# Study Questions on a Nanobody Binder for a MADF Domain

Target, a MADF domain-containing protein from Obtectomera: MDKEDSIRLIQLYGSFKMLWDSKDPDHLNKSKREDCWRKISKEMKLPIPELKKKLDSLTGSYRREKSKQRKSNITGSGKDSFI
Starting nanobody, the first parent sequence, with both chains numbered sequentially from their first residue: QVKLQQSGGGLVQPGGSLRLSCAASESIFLLLAMGWYRQAPGNQRELVATINPLGETEYADSVKGRFTISRDNAKNTVYLQMNNLEPGDTAVYYCNLKVPFRLGDYIEYWGQGTQVTVSS

Computed backbone of the complex, before any changes:
């Protein structure tokens, strides 16, 4: 998945607050959650399981890169992780 | 850690306007939401406005038509334009940033708070 597709996926995911916000009234509603994932899947033209894996990978890669930058304190190489 | 720096609060007469700003210390590409909350003495912190990554906005009923949330992605900054201010808008205003942590989970960052006082 390229950078533009990754940005688009995060934007779509973020727009469905019930998928990530436990305080949303619909957060535990399985039917409405599945509707949100179907909408994301239709827009991205990718299967739901693949989209979930890519989101998890994007967030994990971002956390790992931030942890490396903090530890090294010397990453002046221009190595910027984009997720 | 992301740091949120707020500015723009103060004392204003009823009917007046203020603009709040909140700048993030770094670019945030994995963003779920930005927003403004407020807390008056003795009350719980309440939502005022949010903006999502697609630019869609949501407002508390008490501020609809008077407040406008906006953002400048190039400056990593979110704004709250407050018009026709009322004494009931008196509160400390906090900006909030939500970023993903895991699928279905997130980290929150809060600004330091800015006092808005509406009084004659």
């Amino acid at each position: 998945m390229d950078k533009e597709d990754s940005i688009r996926l995060i934007q779509l995911y973020g727009s469905f607050k019930m998928l990530w916000d436990s305080k949303d009234p619909d957060h535990l509603n399985k039917s409405k959650r599945e509707d949100c994932w179907r909408k994301i899947s239709k827009e991205m033209k990718l299967p739901i399981p693949e989209l979930k894996k890519k989101l998890d990978s994007l967030t994990g890669s971002y956390r790992r890169e931030k942890s490396k930058q903090r530890k090294s304190n010397i990453t002046g190489s221009g190595k910027d992780s984009f997720i | 850690q992301v740091k949120l720096q707020q500015s723009g609060g103060g004392l204003v007469q009823p009917g007046g306007s203020l603009r709040l700003s909140c700048a993030a210390s770094e670019s945030i590409f994995l963003l779920l939401a930005m927003g403004w909350y407020r807390q008056a003495p003795g009350n719980q912190r309440e939502l005022v406005a949010t903006i999502n990554p697609l630019g869609e906005t949501e407002y508390a009923d008490s501020v609809k038509g008077r407040f406008t949330i906006s953002r400048d992605n190039a400056k990593n900054t979110v704004y709250l334009q407050m018009n026709n201010l009322e004494p009931g808008d008196t509160a400390v205003y906090y900006c909030n940033l939500k970023v993903p942590f895991r699928l279905g989970d997130y980290i929150e960052y809060w600004g330091q708070g800015t006092q808005v006082t509406v009084s004659s």

Every structure and every binding effect described here is computed; nothing has been measured.

1. What is the net effect on binding when the parent sequence is altered to give the E26D/L32K variant, both edits in CDR1? Prediction: a large net loss in binding. In the parent, L32 packs on the target's Y13 and W20, while E26 has no steady contact. The variant has no reliable modelled placement, so its new contacts can't be read. A charged lysine probably suits two aromatic residues less well than leucine does. The parent sequence stays.

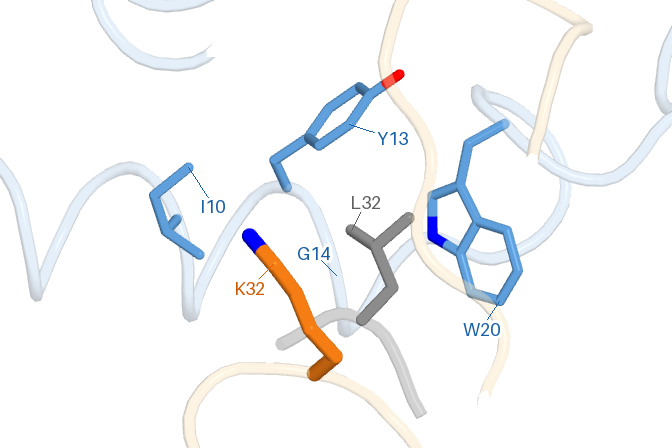
L32K beside the target's I10, Y13, G14 and W20, with the old side chain gray, the new one orange and the target blue, the variant being laid onto the earlier design's pose. The close-ups each come from a single predicted structure, whose polar contacts are dashed; some don't hold up in repeat predictions, and the text doesn't count them.

2. Estimate whether I28W (CDR1) with F101I (CDR3) improves, impairs or maintains binding. Prediction: likely impairs. Locally, both edits add contacts: W28 packs on the target's I7 and I10, and I101 reaches Y62 and K66 as well as R63, with backbone H-bonds to T59 and R63. But the pose shifts, and the binder's L32 leaves the target's Y13 and W20 for I10. That lost aromatic packing may outweigh the gains. Neither edit is kept.

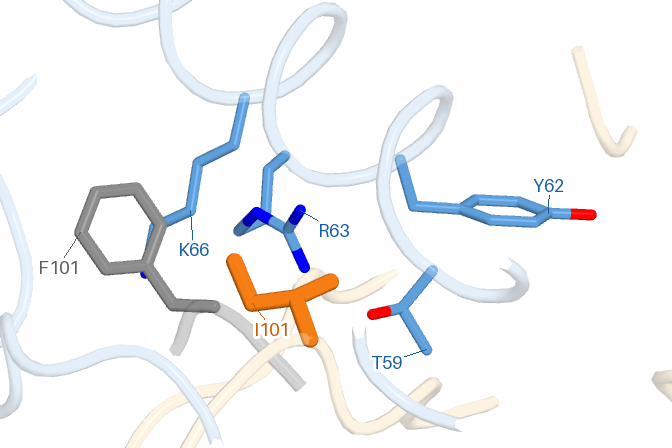
F101I, with the target's T59, Y62, R63 and K66.

3. Is F101S/L103P/G104V, all in CDR3, a neutral change as far as binding goes? Prediction: no, it's detrimental. The parent's F101 packs on the target's R63, L103 packs on Y13, W37, K52 and L55, and G104 makes a backbone H-bond to Y13. All three replacements lack steady contacts. The binder's R102 gains a salt bridge with the target's D56, which apparently doesn't make up for the lost packing. The parent sequence is unchanged.

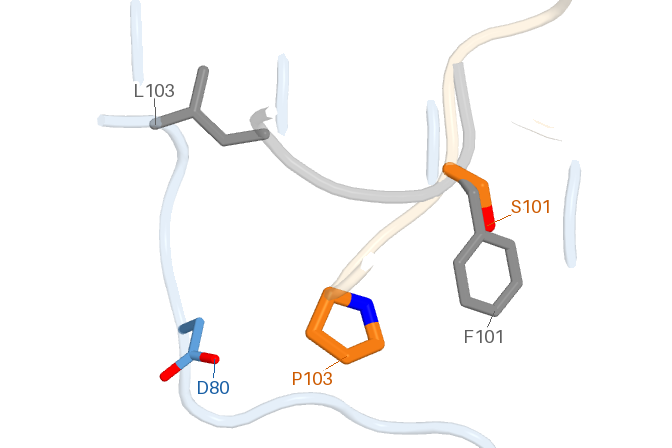
L103P and F101S near the target's D80, with the old binder laid onto the new pose.

4. Will the target be bound less tightly after F29V (CDR1), N52Y (CDR2) and K98G (CDR3)? Prediction: yes, much less tightly. Before the edits, F29 only grazes the target's I10, N52 packs on S15, and K98 packs on W20. The variant's placement is too uncertain to show what replaces them. Glycine has no side chain to lay against W20, which may contribute, but the three edits aren't separated. All are dropped.

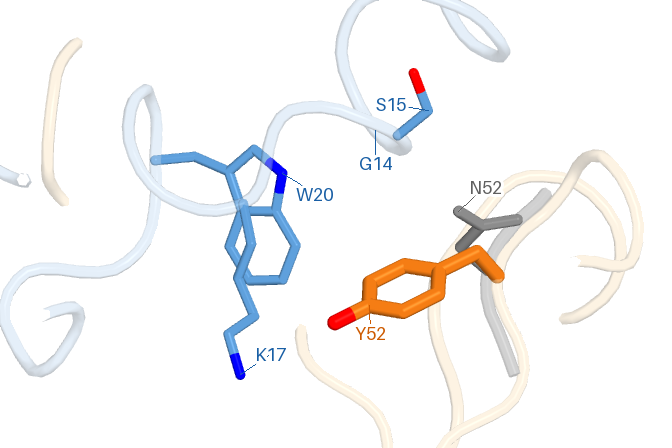
N52Y, with the target's G14, S15, K17 and W20, the variant laid onto the earlier design's pose.

5. Is F29Y/L30Y (CDR1) with L103I (CDR3) harmful or helpful? Prediction: helpful, apparently. Y29 touches the target's K3 lightly, where F29 had touched I10. Y30 keeps packing on I10 but loses L58 and Y62. I103 keeps K52 and L55, gains D56, and gives up Y13 and W37. The pose shifts, and these contacts don't explain the gain. All three edits are carried forward into a new parent sequence.

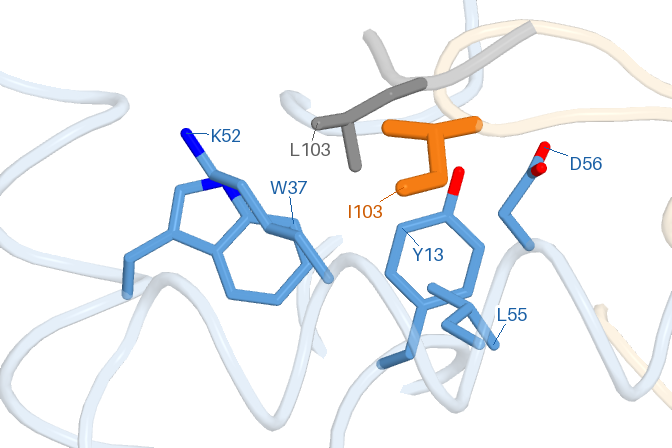
L103I, with the target's Y13, W37, K52, L55 and D56.

6. What is the net effect on binding when the new parent is altered to give the R102M/E108M variant, both edits in CDR3? Prediction: a large net loss in binding. R102 sits near the target's R63, a like charge, so its removal might have been expected to help. M102 makes only light contact with Y13, D56 and R63, and position 108 trades a faint touch on N73 for one on Q69. The pose shifts, and the contacts don't account for so large a loss. The parent sequence stays.

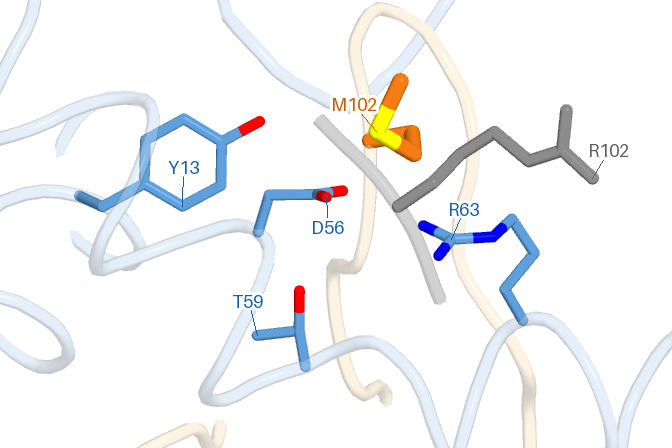
R102M, with the target's Y13, D56, T59 and R63.

7. Estimate whether G104Q/E108F, both in CDR3, improves, impairs or maintains binding. Prediction: likely impairs, and severely. In the parent, G104 makes a backbone H-bond to the target's Y13, and E108 just reaches N73. No dependable placement emerges for the variant. One possible reason is that position 104 has little room for a side chain larger than glycine's. Neither edit is kept.

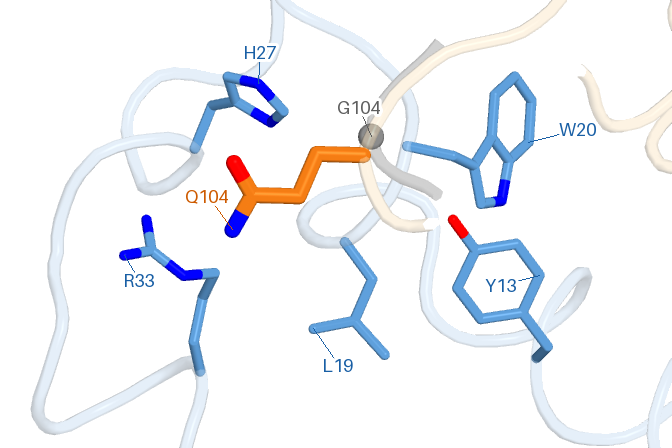
G104Q, with the target's Y13, L19, W20, H27 and R33.

8. Is P53G (CDR2) with E108D (CDR3) a neutral change as far as binding goes? Prediction: yes, roughly neutral. P53 packs on the target's Q11 and G14; G53 instead makes a backbone H-bond to Q11. D108 loses the faint touch on N73. Elsewhere, the binder's A33 no longer packs on W20, nor N52 on S15. The new H-bond may offset some lost packing. The parent sequence is unchanged.

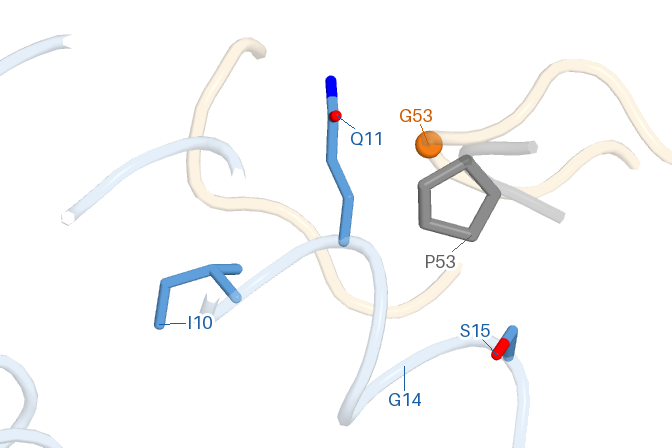
P53G, with the target's I10, Q11, G14 and S15.

9. Will the target be bound less tightly after F101W/Y106Q, both in CDR3? Prediction: yes, less tightly. W101 keeps F101's packing on the target's R63 and adds a backbone H-bond to it. Q106 still packs on W20 but loses G76, which Y106 had also reached. Glutamine lacks an aromatic ring, so it is probably a poorer partner for W20. Both edits are dropped.

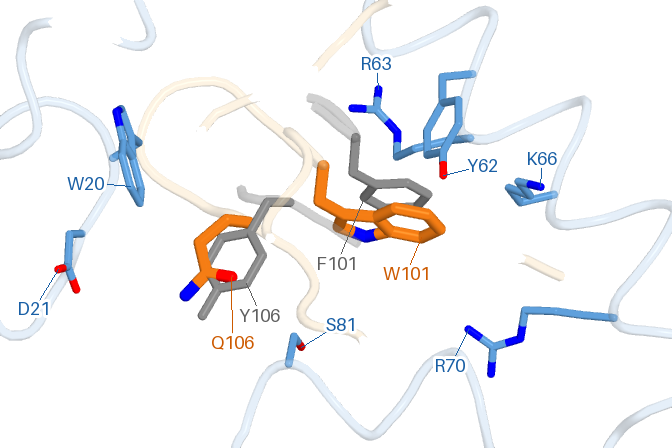
Y106Q and F101W, with the target's W20, D21, Y62, R63, K66, R70 and S81.

10. Is E56D (CDR2) with Y106G/E108H (CDR3) harmful or helpful? Prediction: very harmful, apparently. Y106 packs on the target's W20 and G76, while E56 and E108 make only faint contact with S15 and N73. The variant can't be placed with assurance. Glycine at 106 removes the whole aromatic side chain, a likely part of the problem, though the other edits can't be cleared. The parent sequence stays.

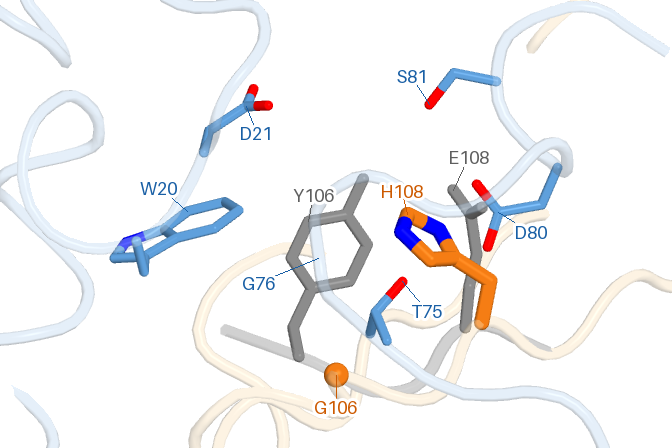
Y106G and E108H, with the target's W20, D21, T75, G76, D80 and S81, the variant laid onto the earlier design's pose.

11. What is the net effect on binding when the parent is altered to give the L31V (CDR1)/R102G (CDR3) variant? Prediction: no clear net effect. V31 touches the target's I10 as lightly as L31 did. G102 removes the like charge near R63 and makes a backbone H-bond to T59. The pose shifts: the binder's Y30 adds S6 and I7, F101 adds Y62, and N52 loses S15. These gains and losses may roughly cancel. Neither edit is carried forward.

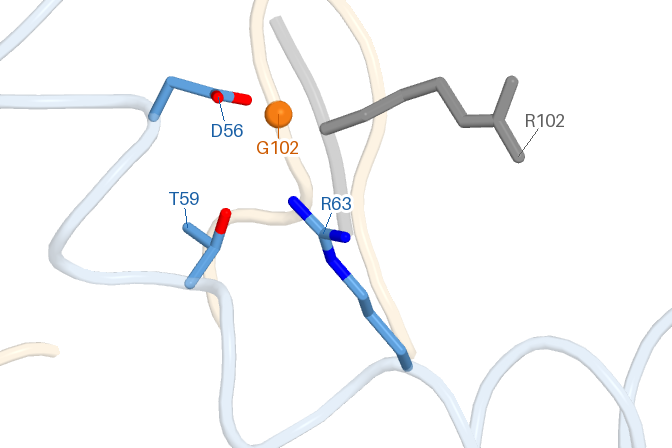
R102G, with the target's D56, T59 and R63.

12. Estimate whether R102T/I103V, both in CDR3, improves, impairs or maintains binding. Prediction: likely impairs. T102 packs on the target's R63. V103 keeps L55 and D56 but loses K52, which I103 had covered. The binder's Y29 gains packing on K3, while A33 loses W20 and N52 loses S15. Valine is smaller than isoleucine and may fill its site less well. The parent sequence is unchanged.

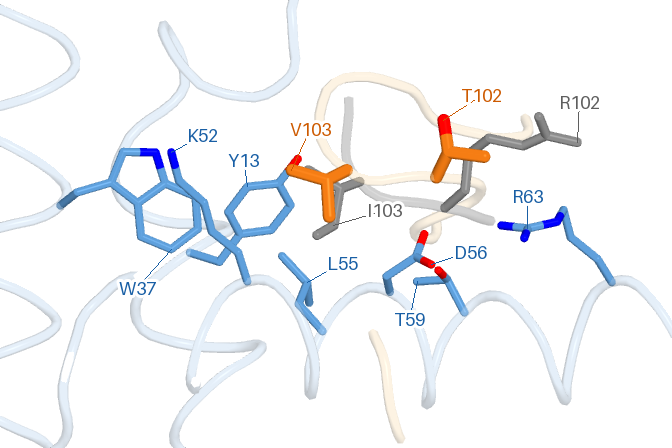
I103V and R102T, with the target's Y13, W37, K52, L55, D56, T59 and R63.

13. Is P53G (CDR2) with F101T (CDR3) a neutral change as far as binding goes? Prediction: no, it's beneficial. G53 exchanges packing on the target's Q11 and G14 for a backbone H-bond to Q11. F101 packs only on R63; T101 packs on Y62, R63 and K66, with backbone H-bonds to T59 and R63. The pose shifts, bringing the binder's Y29 onto K3 and I7 and P100 onto I10, while A33 loses W20 and N52 and L54 lose S15. The wider contacts at 101 can't be the full explanation, since F101I shows the same ones in a weaker variant. Both edits are carried forward into a new parent sequence.

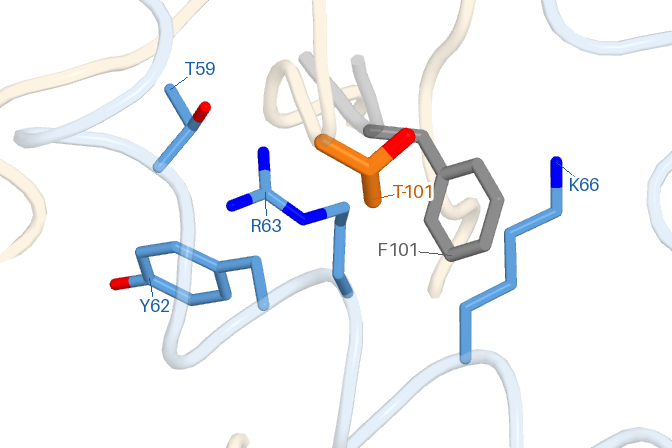
F101T, with the target's T59, Y62, R63 and K66.

14. Will the target be bound less tightly after T101D/G104F/D105F, all in CDR3? Prediction: yes, much less tightly. D101 forms a salt bridge with the target's R63 but loses T101's backbone H-bonds and its packing on Y62 and K66. F104 keeps the backbone H-bond to Y13. F105 only brushes Y13, whereas D105 had a salt bridge with K66. Uncharged phenylalanine can't replace that bridge, a probable part of the loss. The parent sequence stays.

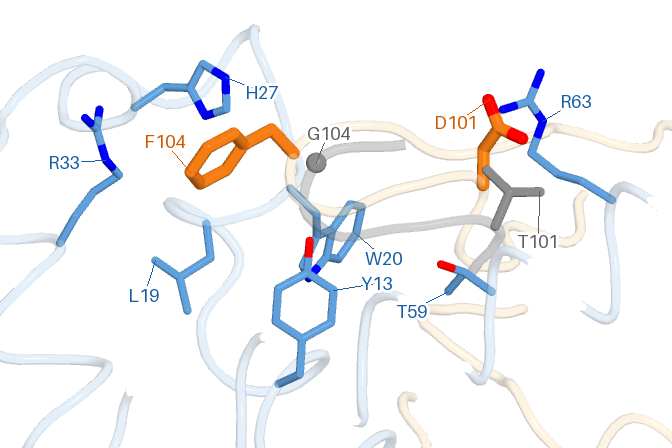
T101D and G104F, with the target's Y13, L19, W20, H27, R33, T59 and R63.

15. Is Y30L (CDR1) with T101L (CDR3) harmful or helpful? Prediction: very harmful, apparently. Y30 packs on the target's S6, I7, I10 and L58; L30 holds none of them steadily. L101 keeps Y62 and R63 but loses K66, and its backbone H-bond goes to Y13 instead of T59 and R63. The pose shifts, and the binder's L32 moves from Y13 and W20 to I10. This broad loss of packing may explain the result, but not which edit causes it. Neither is kept.

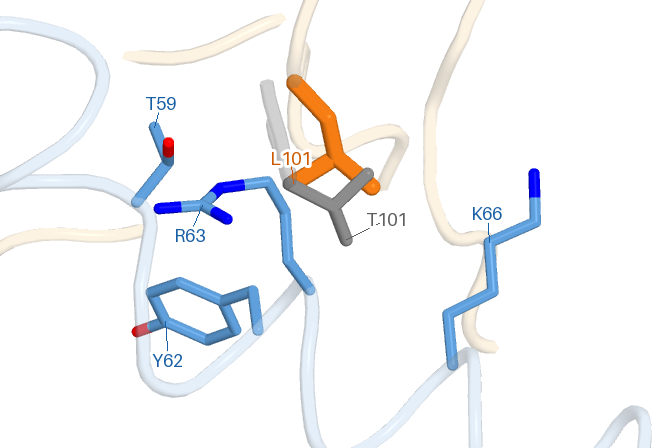
T101L, with the target's T59, Y62, R63 and K66.

16. What is the net effect on binding when the parent is altered to give the Y29F (CDR1)/I107E (CDR3) variant? Prediction: a net loss in binding. F29 keeps the target's I7 but loses K3. I107 packs on Y62, E65, K66 and Q69; E107 has only a salt bridge with K66. That one charged contact probably doesn't repay the lost hydrophobic packing. The parent sequence is unchanged.

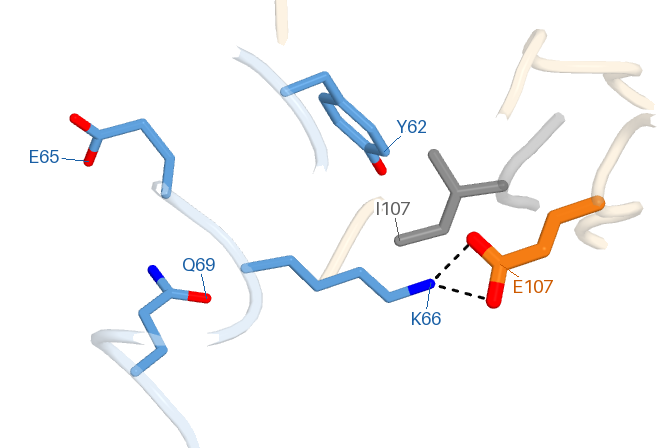
I107E, with the target's Y62, E65, K66 and Q69.

17. Estimate whether L31I (CDR1) with I103F/D105N (CDR3) improves, impairs or maintains binding. Prediction: likely impairs. I31 still only grazes the target's I10. I103 packs on W37, K52 and L55; F103 leaves them for faint contacts around D56 and K79 to S81. N105 is uncharged, so D105's salt bridge with K66 is gone, a likely contributor. The pose shifts, and the binder's R102 gains a salt bridge with D56. All three edits are dropped.

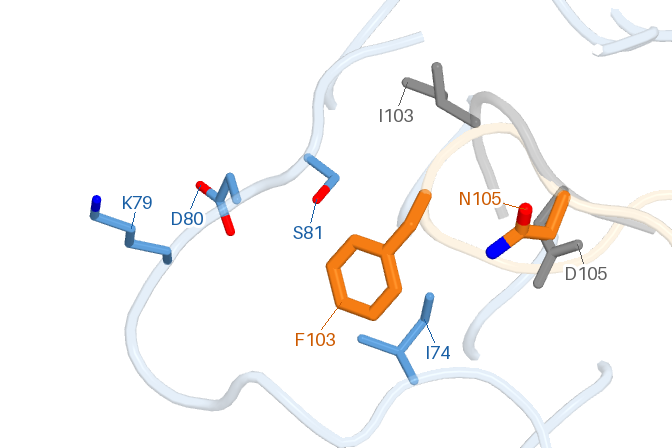
I103F and D105N, with the target's I74, K79, D80 and S81, the old binder laid onto the new pose.

18. Is Y29F/Y30L, both in CDR1, a neutral change as far as binding goes? Prediction: yes, roughly neutral. F29 keeps the target's I7 without K3. L30 gives up S6 and I7, keeps I10 and L58, and adds Y62. The binder's P100 loses I10. Leucine is hydrophobic enough to go on packing here, which may be why little changes. The parent sequence stays.

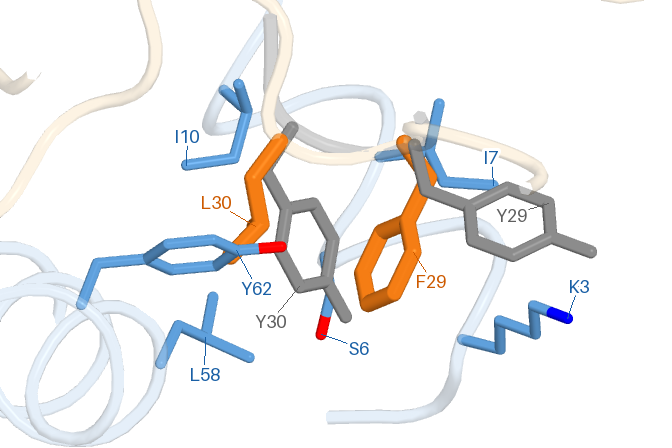
Y30L and Y29F, with the target's K3, S6, I7, I10, L58 and Y62.

The overall best is the parent from trial 13, which carries F29Y, L30Y, P53G, F101T and L103I. It is predicted to bind far better than the starting nanobody.

Final nanobody: QVKLQQSGGGLVQPGGSLRLSCAASESIYYLLAMGWYRQAPGNQRELVATINGLGETEYADSVKGRFTISRDNAKNTVYLQMNNLEPGDTAVYYCNLKVPTRIGDYIEYWGQGTQVTVSS

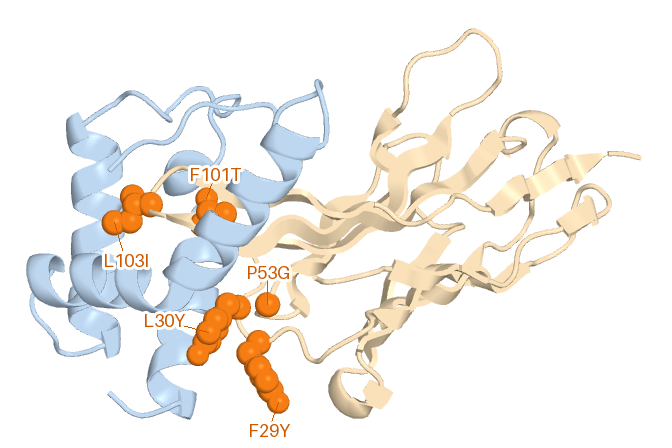
The whole final complex, target pale blue and binder pale orange, with the side chains that differ from the start as orange spheres.

What this target wants from a binder

The predictions favor a mostly hydrophobic CDR1. Positions 29 and 30 lie against the target's K3, S6, I7, I10 and L58, and accept tyrosine together or phenylalanine with leucine. Position 32 faces Y13 and W20, where leucine serves and lysine appears in a much weaker variant. In CDR2, glycine at 53 is acceptable, with its backbone H-bond to Q11; E58 pairs with K17 but is never varied.

CDR3 carries most of the interface. The predictions favor threonine at 101, isoleucine at 103 against W37, K52 and L55, glycine at 104, a negative charge at 105 for K66, tyrosine at 106 for W20, and a hydrophobic residue at 107. Best avoided are proline, valine or phenylalanine at 103, any side chain larger than glycine's at 104, loss of charge at 105, loss of the ring at 106, and glutamate at 107. Each of these appears only in weaker variants, always alongside other edits, so the blame is shared. Position 102 stays unsettled: glycine is tolerated in one pairing, while methionine and threonine occur in weaker ones.